# A minibinder against a bacterial glutaredoxin

A methionine marks this site on the target, a bacterial glutaredoxin. It sits in a loop, offering a flexible, nonpolar side chain beside a helix. Every structure and binding effect here is computed, not measured in a laboratory.

Target sequence: MSQSPAITVYTTNACPYCVRAKALLEARGIAYEEVNLGRDPETRLELSQRTGMMTFPQILVGDTVVGGFDELAAADRSGRLSEIIAA

Starting minibinder, 74 residues: SMALERSARLLLKVLRNLEKSPRFGALARMAREQVEAAIASGSEARTRRVVNDMWEWLYDILDPETVEALANMD

This is the structural model for those sequences.
């Protein structure tokens, strides 16, 4: 059975753009997994080495980096987000 | 702009001092390399975005008092 790629939202505490990213996905009925890293430098380093991003949220579809909130919002406006989910 | 140049210089100072930390050093080095790469690109827009992002990141992981202390180290 072919599955859509998983959406993962990496977050930190006290992160307004993380809240907005999750709200956007929820408003679109899109399932996602949240992984909160807190302030731990080791886990942030491991993620940042994989993604090239230092700031949050970090939004991935499978292993492909979508970006942060601005990139998610742009994908939503363009219809790209719907295409990613339907794939 | 001169304000962006001053901000970048201060940010790099803070990051170089943070690189001395056993706990945060590797992450601080990664941040510094991103700032330096943005400056090297010659793009003011890219540099502004990266500098702003790294300041946000610093205040996300450190207390303001710690950031200020790092800014004042020699």

That methionine is target M54. Binder helix 2 lies along the target helix bearing P41, R44, L45 and S48, while binder helix 3 meets target R39, R44, M54 and T55. Each round edits the working design, the best binder so far.

## Helices 2 and 3

Round 1. Would M to Y at position 30, M to A at position 54 and I to V at position 61 together mature affinity?

Result: Yes, predicted affinity improves, and all three carry forward. Binder Y30 keeps methionine's contacts, adds target L45 and hydrogen-bonds to the target S48 backbone. Binder V61 still meets target R44, while A54 only grazes target M54 and L27 loses it. No single edit can take the credit.

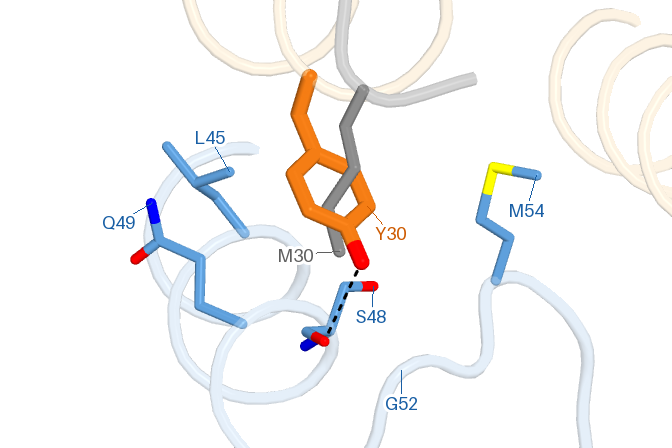
M to Y at position 30, old side chain gray and new orange, with target L45, S48 and M54 in blue. Only one of the repeated predictions is pictured each time, with dashes for its possible hydrogen bonds; a bond that most other predictions lack is treated as absent in the text.

Round 2. Does R to L at position 23, with D to Y at position 53, make a better binder?

Result: No, a far worse one is predicted. Binder loop residue R23 brushes target R39 and P41, and D53 rests against target T55. The variant cannot be placed reliably on the target, leaving each edit's share unclear.

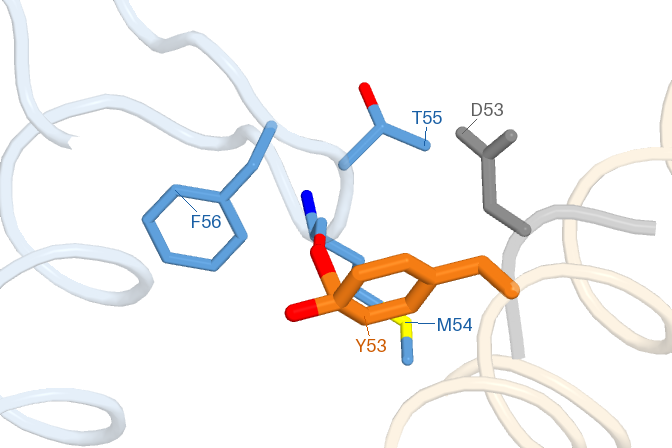
D to Y at position 53, with target M54, T55 and F56.

Round 3. I need a binder at least as good as the working design. Do F to Y at position 24, Y to M at position 30 and E to R at position 56 clear that bar?

Result: No, predicted binding falls far short. The edits alter binder contacts with target P41, S48 and T55, respectively, and no dependable complex emerges. An added hydroxyl, a lost ring or a reversed charge could each contribute.

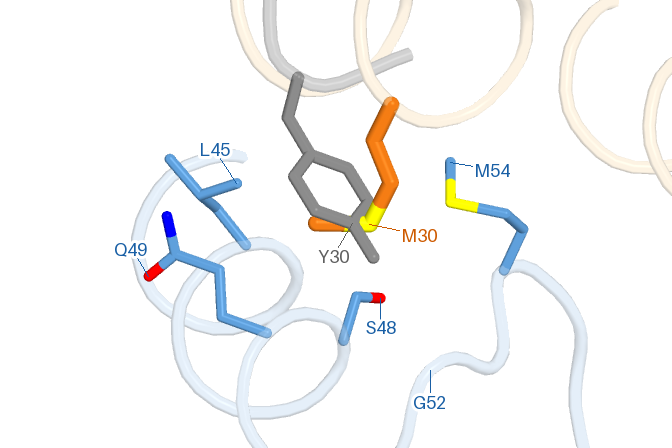
Y to M at position 30, with target L45, S48 and M54.

## Helix 4

Round 4. Does T to D at position 66 give better affinity than the working design has?

Result: Yes, computed affinity is better, and D66 is kept. Neither side chain holds a steady contact with the target, so contacts do not explain the gain.

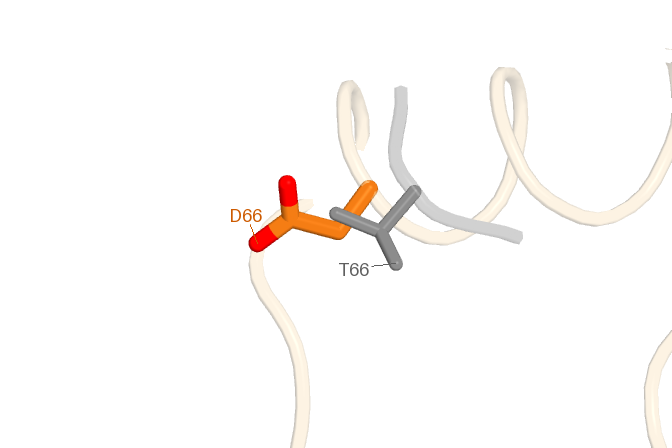
T to D at position 66, with no target residue near enough to draw.

## Facing the target helix and its neighboring loop

Round 5. Can I order A to I at position 26 without worrying about losing binding?

Result: No, binding is expected to drop sharply. Binder A26, in helix 2, just reaches target L45, and the variant finds no convincing fit. A branched side chain may crowd the facing helices.

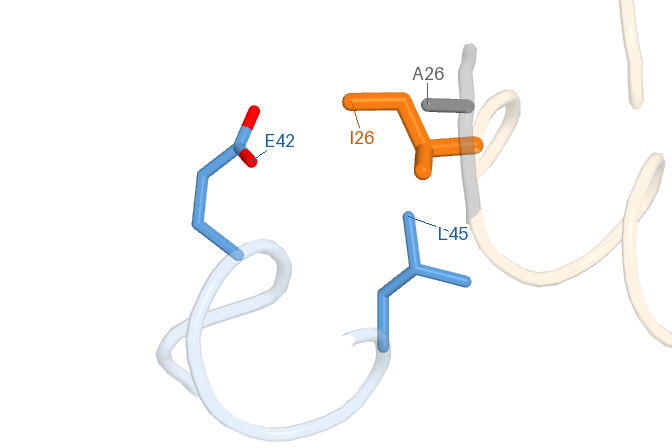
A to I at position 26, with target E42 and L45.

Round 6. Suppose L to Y at position 27 is introduced. What happens to binding?

Result: It is predicted to weaken greatly. Binder L27 nestles against target P41, R44 and L45, whereas the variant's placement is uncertain. A rigid ring is probably too bulky for this spot.

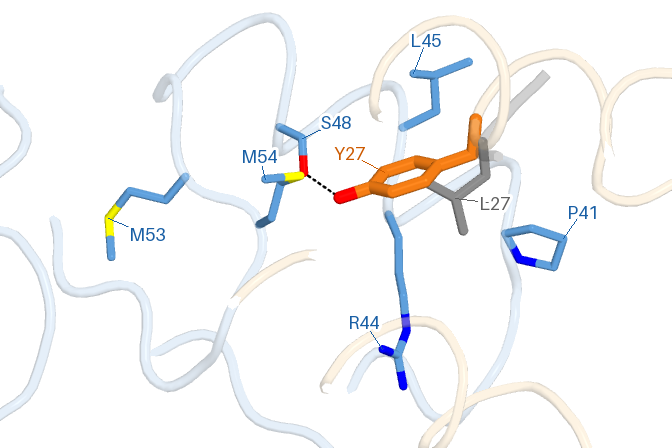
L to Y at position 27, with target P41, R44 and L45.

Round 7. Would D to Y at position 53, alone, count as affinity-maturing?

Result: No, it severely erodes predicted affinity. The small aspartate in binder helix 3 lies against target T55, and tyrosine, perhaps lacking room, gives no reliable arrangement. This edit could suffice to explain round 2.

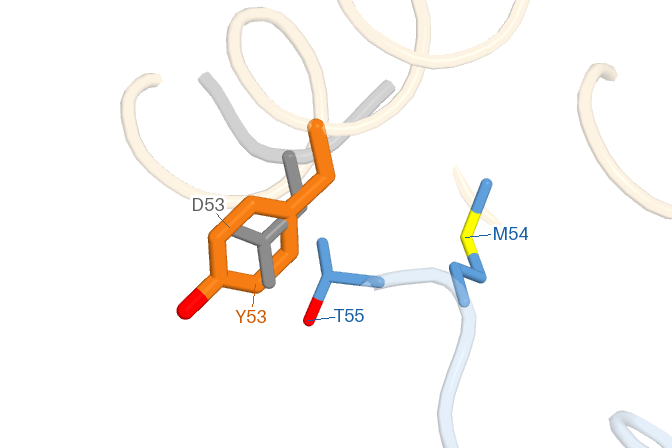
D to Y at position 53, with target M54 and T55.

Round 8. Do E to R at position 5, Y to M at position 30 and A to M at position 71 make a better binder?

Result: No, a much worse one is predicted, with no trustworthy fit. Binder E5 and A71, in helices 1 and 4, lack steady target contacts. Losing the Y30 ring and its bond to target S48 may matter, although the starting design docks with M30.

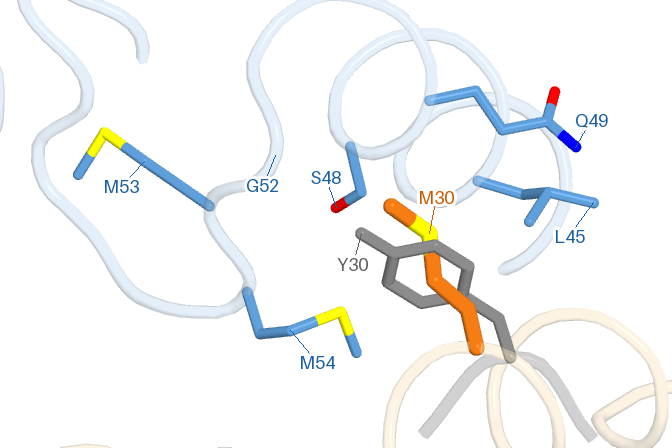
Y to M at position 30, with target L45, S48 and M54.

Round 9. Does a variant with A to I at position 26, L to W at position 27 and A to M at position 31 at least match the working design?

Result: No, it falls far short in modelled binding. All three enlarge helix 2 side chains facing target L45 or M54. The complex is uncertain, but crowding would agree with rounds 5 and 6.

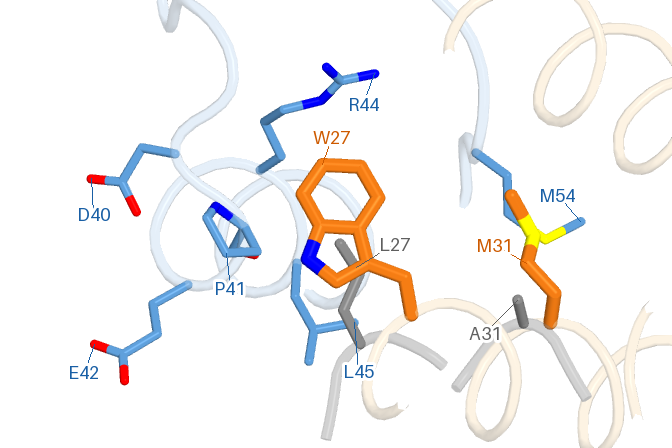
L to W at position 27 and A to M at position 31, with target P41, L45 and M54.

## Around target R39, R44 and S48

Round 10. Does V to M at position 61 give better affinity?

Result: No, predicted affinity is about equal, so V61 stays. At this end of helix 3, methionine keeps target R44, reaches R39 and P41, and adds a backbone hydrogen bond to R39. Ordering a flexible side chain may offset those gains.

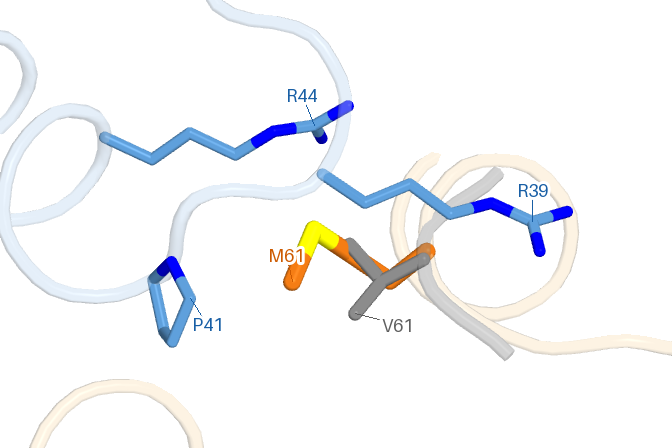
V to M at position 61, with target R39, P41 and R44.

Round 11. Can I order Y to F at position 30 without risking binding?

Result: No, binding is predicted to drop. Phenylalanine keeps the packing but loses the hydrogen bond to target S48. Binder R49 gains a salt bridge to target E71, and binder A54 meets target M54, yet on a ring this size the hydroxyl seems to matter more.

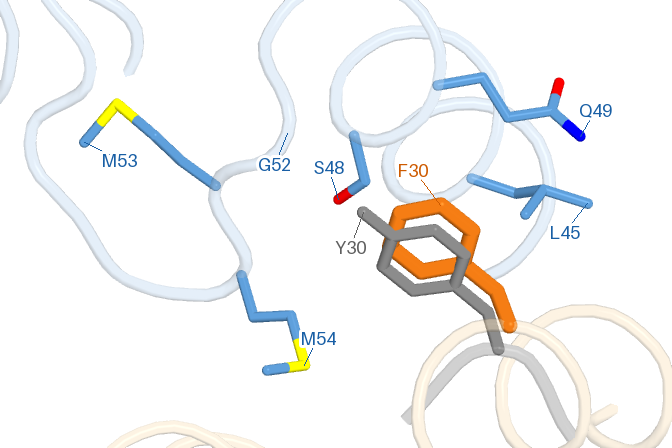
Y to F at position 30, with target L45, S48 and Q49.

Round 12. Suppose the binder takes L to A at position 62. How does binding respond?

Result: It is expected to weaken. Binder loop residue L62 skims target R39, and alanine makes no lasting contact. So faint a touch hardly explains the loss; leucine may also support its own loop.

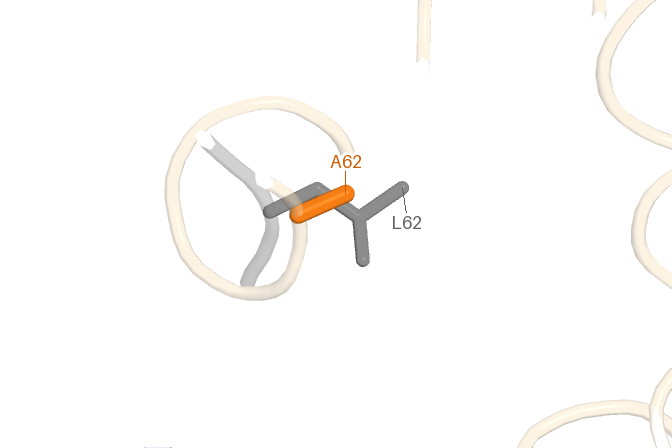
L to A at position 62, with no target residue near enough to draw.

Round 13. Would E to L at position 56, with V to E at position 61, mature affinity?

Result: No, computed affinity erodes badly, with no credible docking. Binder E56 leans on target T55, and V61 on target R44. Glutamate might seem to suit arginine, but position 61 may need nonpolar packing instead. Neither edit is isolated.

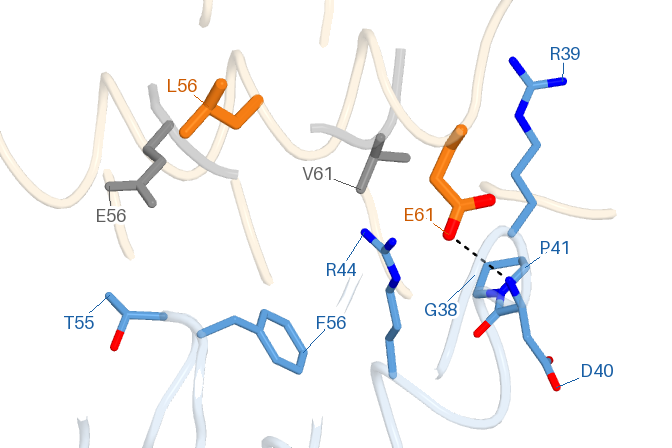
V to E at position 61 and E to L at position 56, with target R39, R44 and T55.

## From target M54 to R44

Round 14. Does Y to W at position 30, with W to E at position 57, make a better binder?

Result: Yes, a far better one is predicted, and both carry forward. Binder W30 loses the hydrogen bond to target S48 but spreads onto G52, while binder D53 and A54 settle against target M54. Binder E57, like the tryptophan before it, only grazes target R44 and M54, though its charge may complement the arginine.

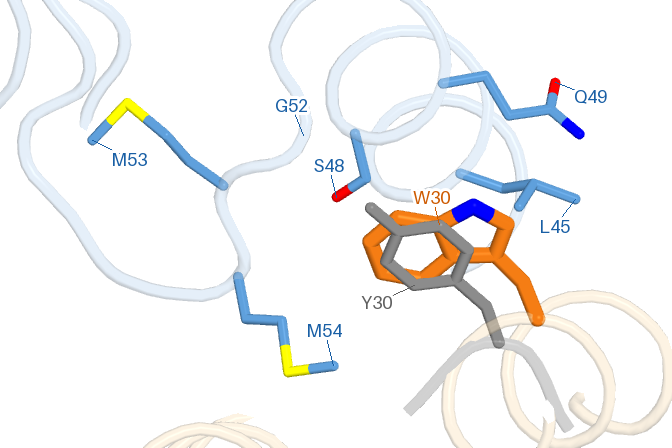
Y to W at position 30, with target L45, S48, G52 and M54.

Round 15. I need to equal the working design. Does W to Y at position 30 clear that bar?

Result: Yes, predicted binding roughly matches, and W30 stays. Tyrosine regains the bond to target S48 and binder E57 forms a salt bridge with target R44, while packing around target M54 recedes. Since either ring serves, E57 probably drives the gain in round 14.

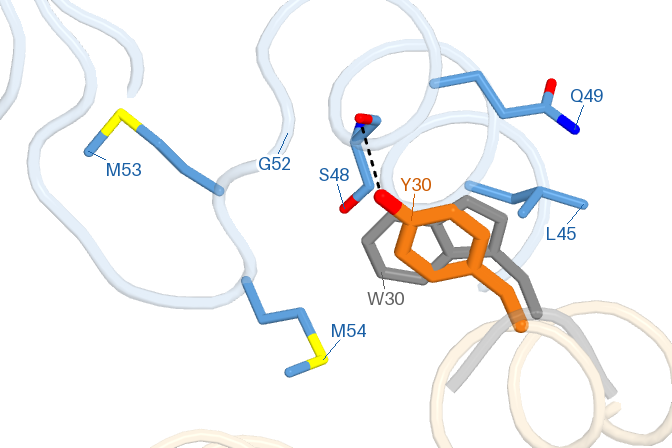
W to Y at position 30, with target L45, S48 and Q49.

Round 16. Does A to R at position 54 give better affinity?

Result: No, modelled affinity is far poorer. Binder A54 sits against target M54, and the variant has no reliable placement. A long, charged side chain likely suits this nonpolar contact poorly.

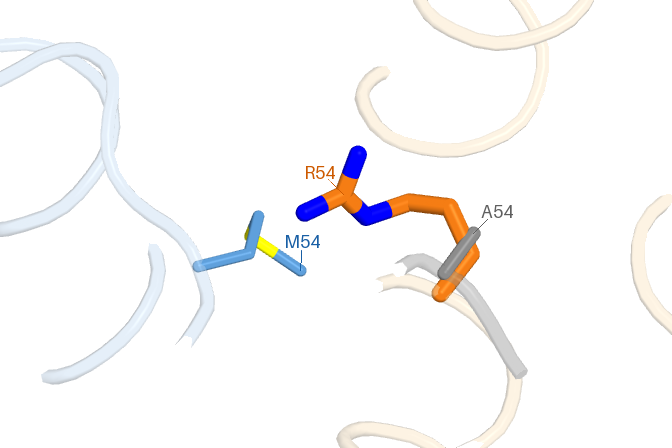
A to R at binder position 54, with target M54.

Round 17. Can I order W to H at position 30, with V to W at position 61, without losing binding?

Result: No, expect a steep drop. Binder H30 keeps target L45 and hydrogen-bonds to S48, but gives up G52 and M54. Binder W61 still meets target R44, and E57 gains a salt bridge there. The smaller ring at 30 or the bulk at 61 could be responsible.

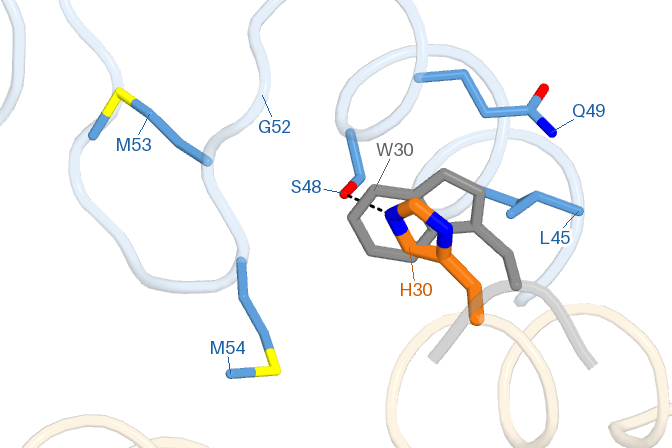
W to H at position 30, with target L45, S48 and M54.

Round 18. Suppose D to Q at position 60 and V to S at position 61 are introduced. What happens to binding?

Result: It is predicted to weaken greatly. Binder D60 makes a hydrogen bond to target T12, a backbone hydrogen bond to R39 and a salt bridge with R44. Neutral Q60 merely brushes them, and S61 loosens the packing against target R44. Both losses plausibly contribute.

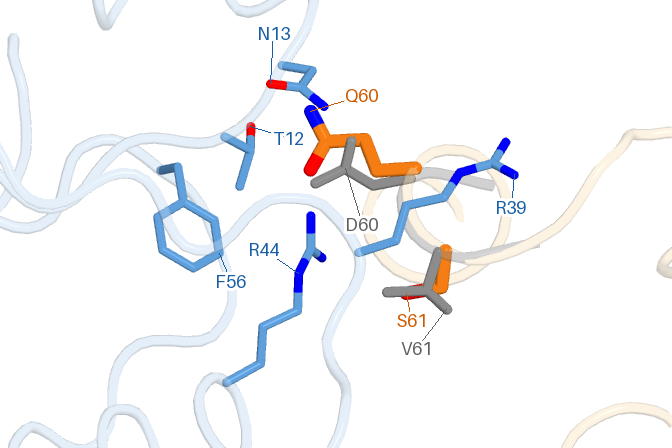
D to Q at position 60 and V to S at position 61, with target T12, R39 and R44.

## The whole interface

The best design comes from round 14 and is predicted to bind far better than the start. Its edits leave W30, A54, E57, V61 and D66.

Final sequence: SMALERSARLLLKVLRNLEKSPRFGALARWAREQVEAAIASGSEARTRRVVNDAWEELYDVLDPEDVEALANMD

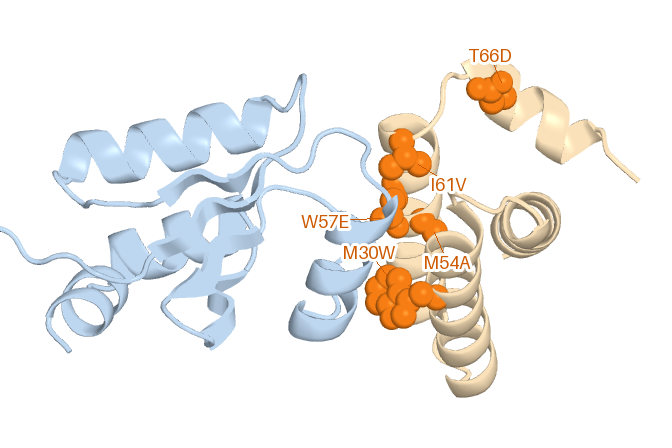
The final complex, target pale blue and binder pale orange, with side chains that differ from the start as orange spheres.

The predictions favor tryptophan or tyrosine at binder position 30, against target L45 and S48, with F24 and L27 covering target P41. They favor acidic residues at binder positions 57, 60 and 63, near target R39 and R44, beside valine or methionine at 61. Compact binder D53 and A54 suit the target's methionine loop, while L62 and D66 help for less evident reasons. They argue against extra bulk at binder positions 26, 27 and 53, arginine at 54, and giving up the charge at 60 together with the packing at 61.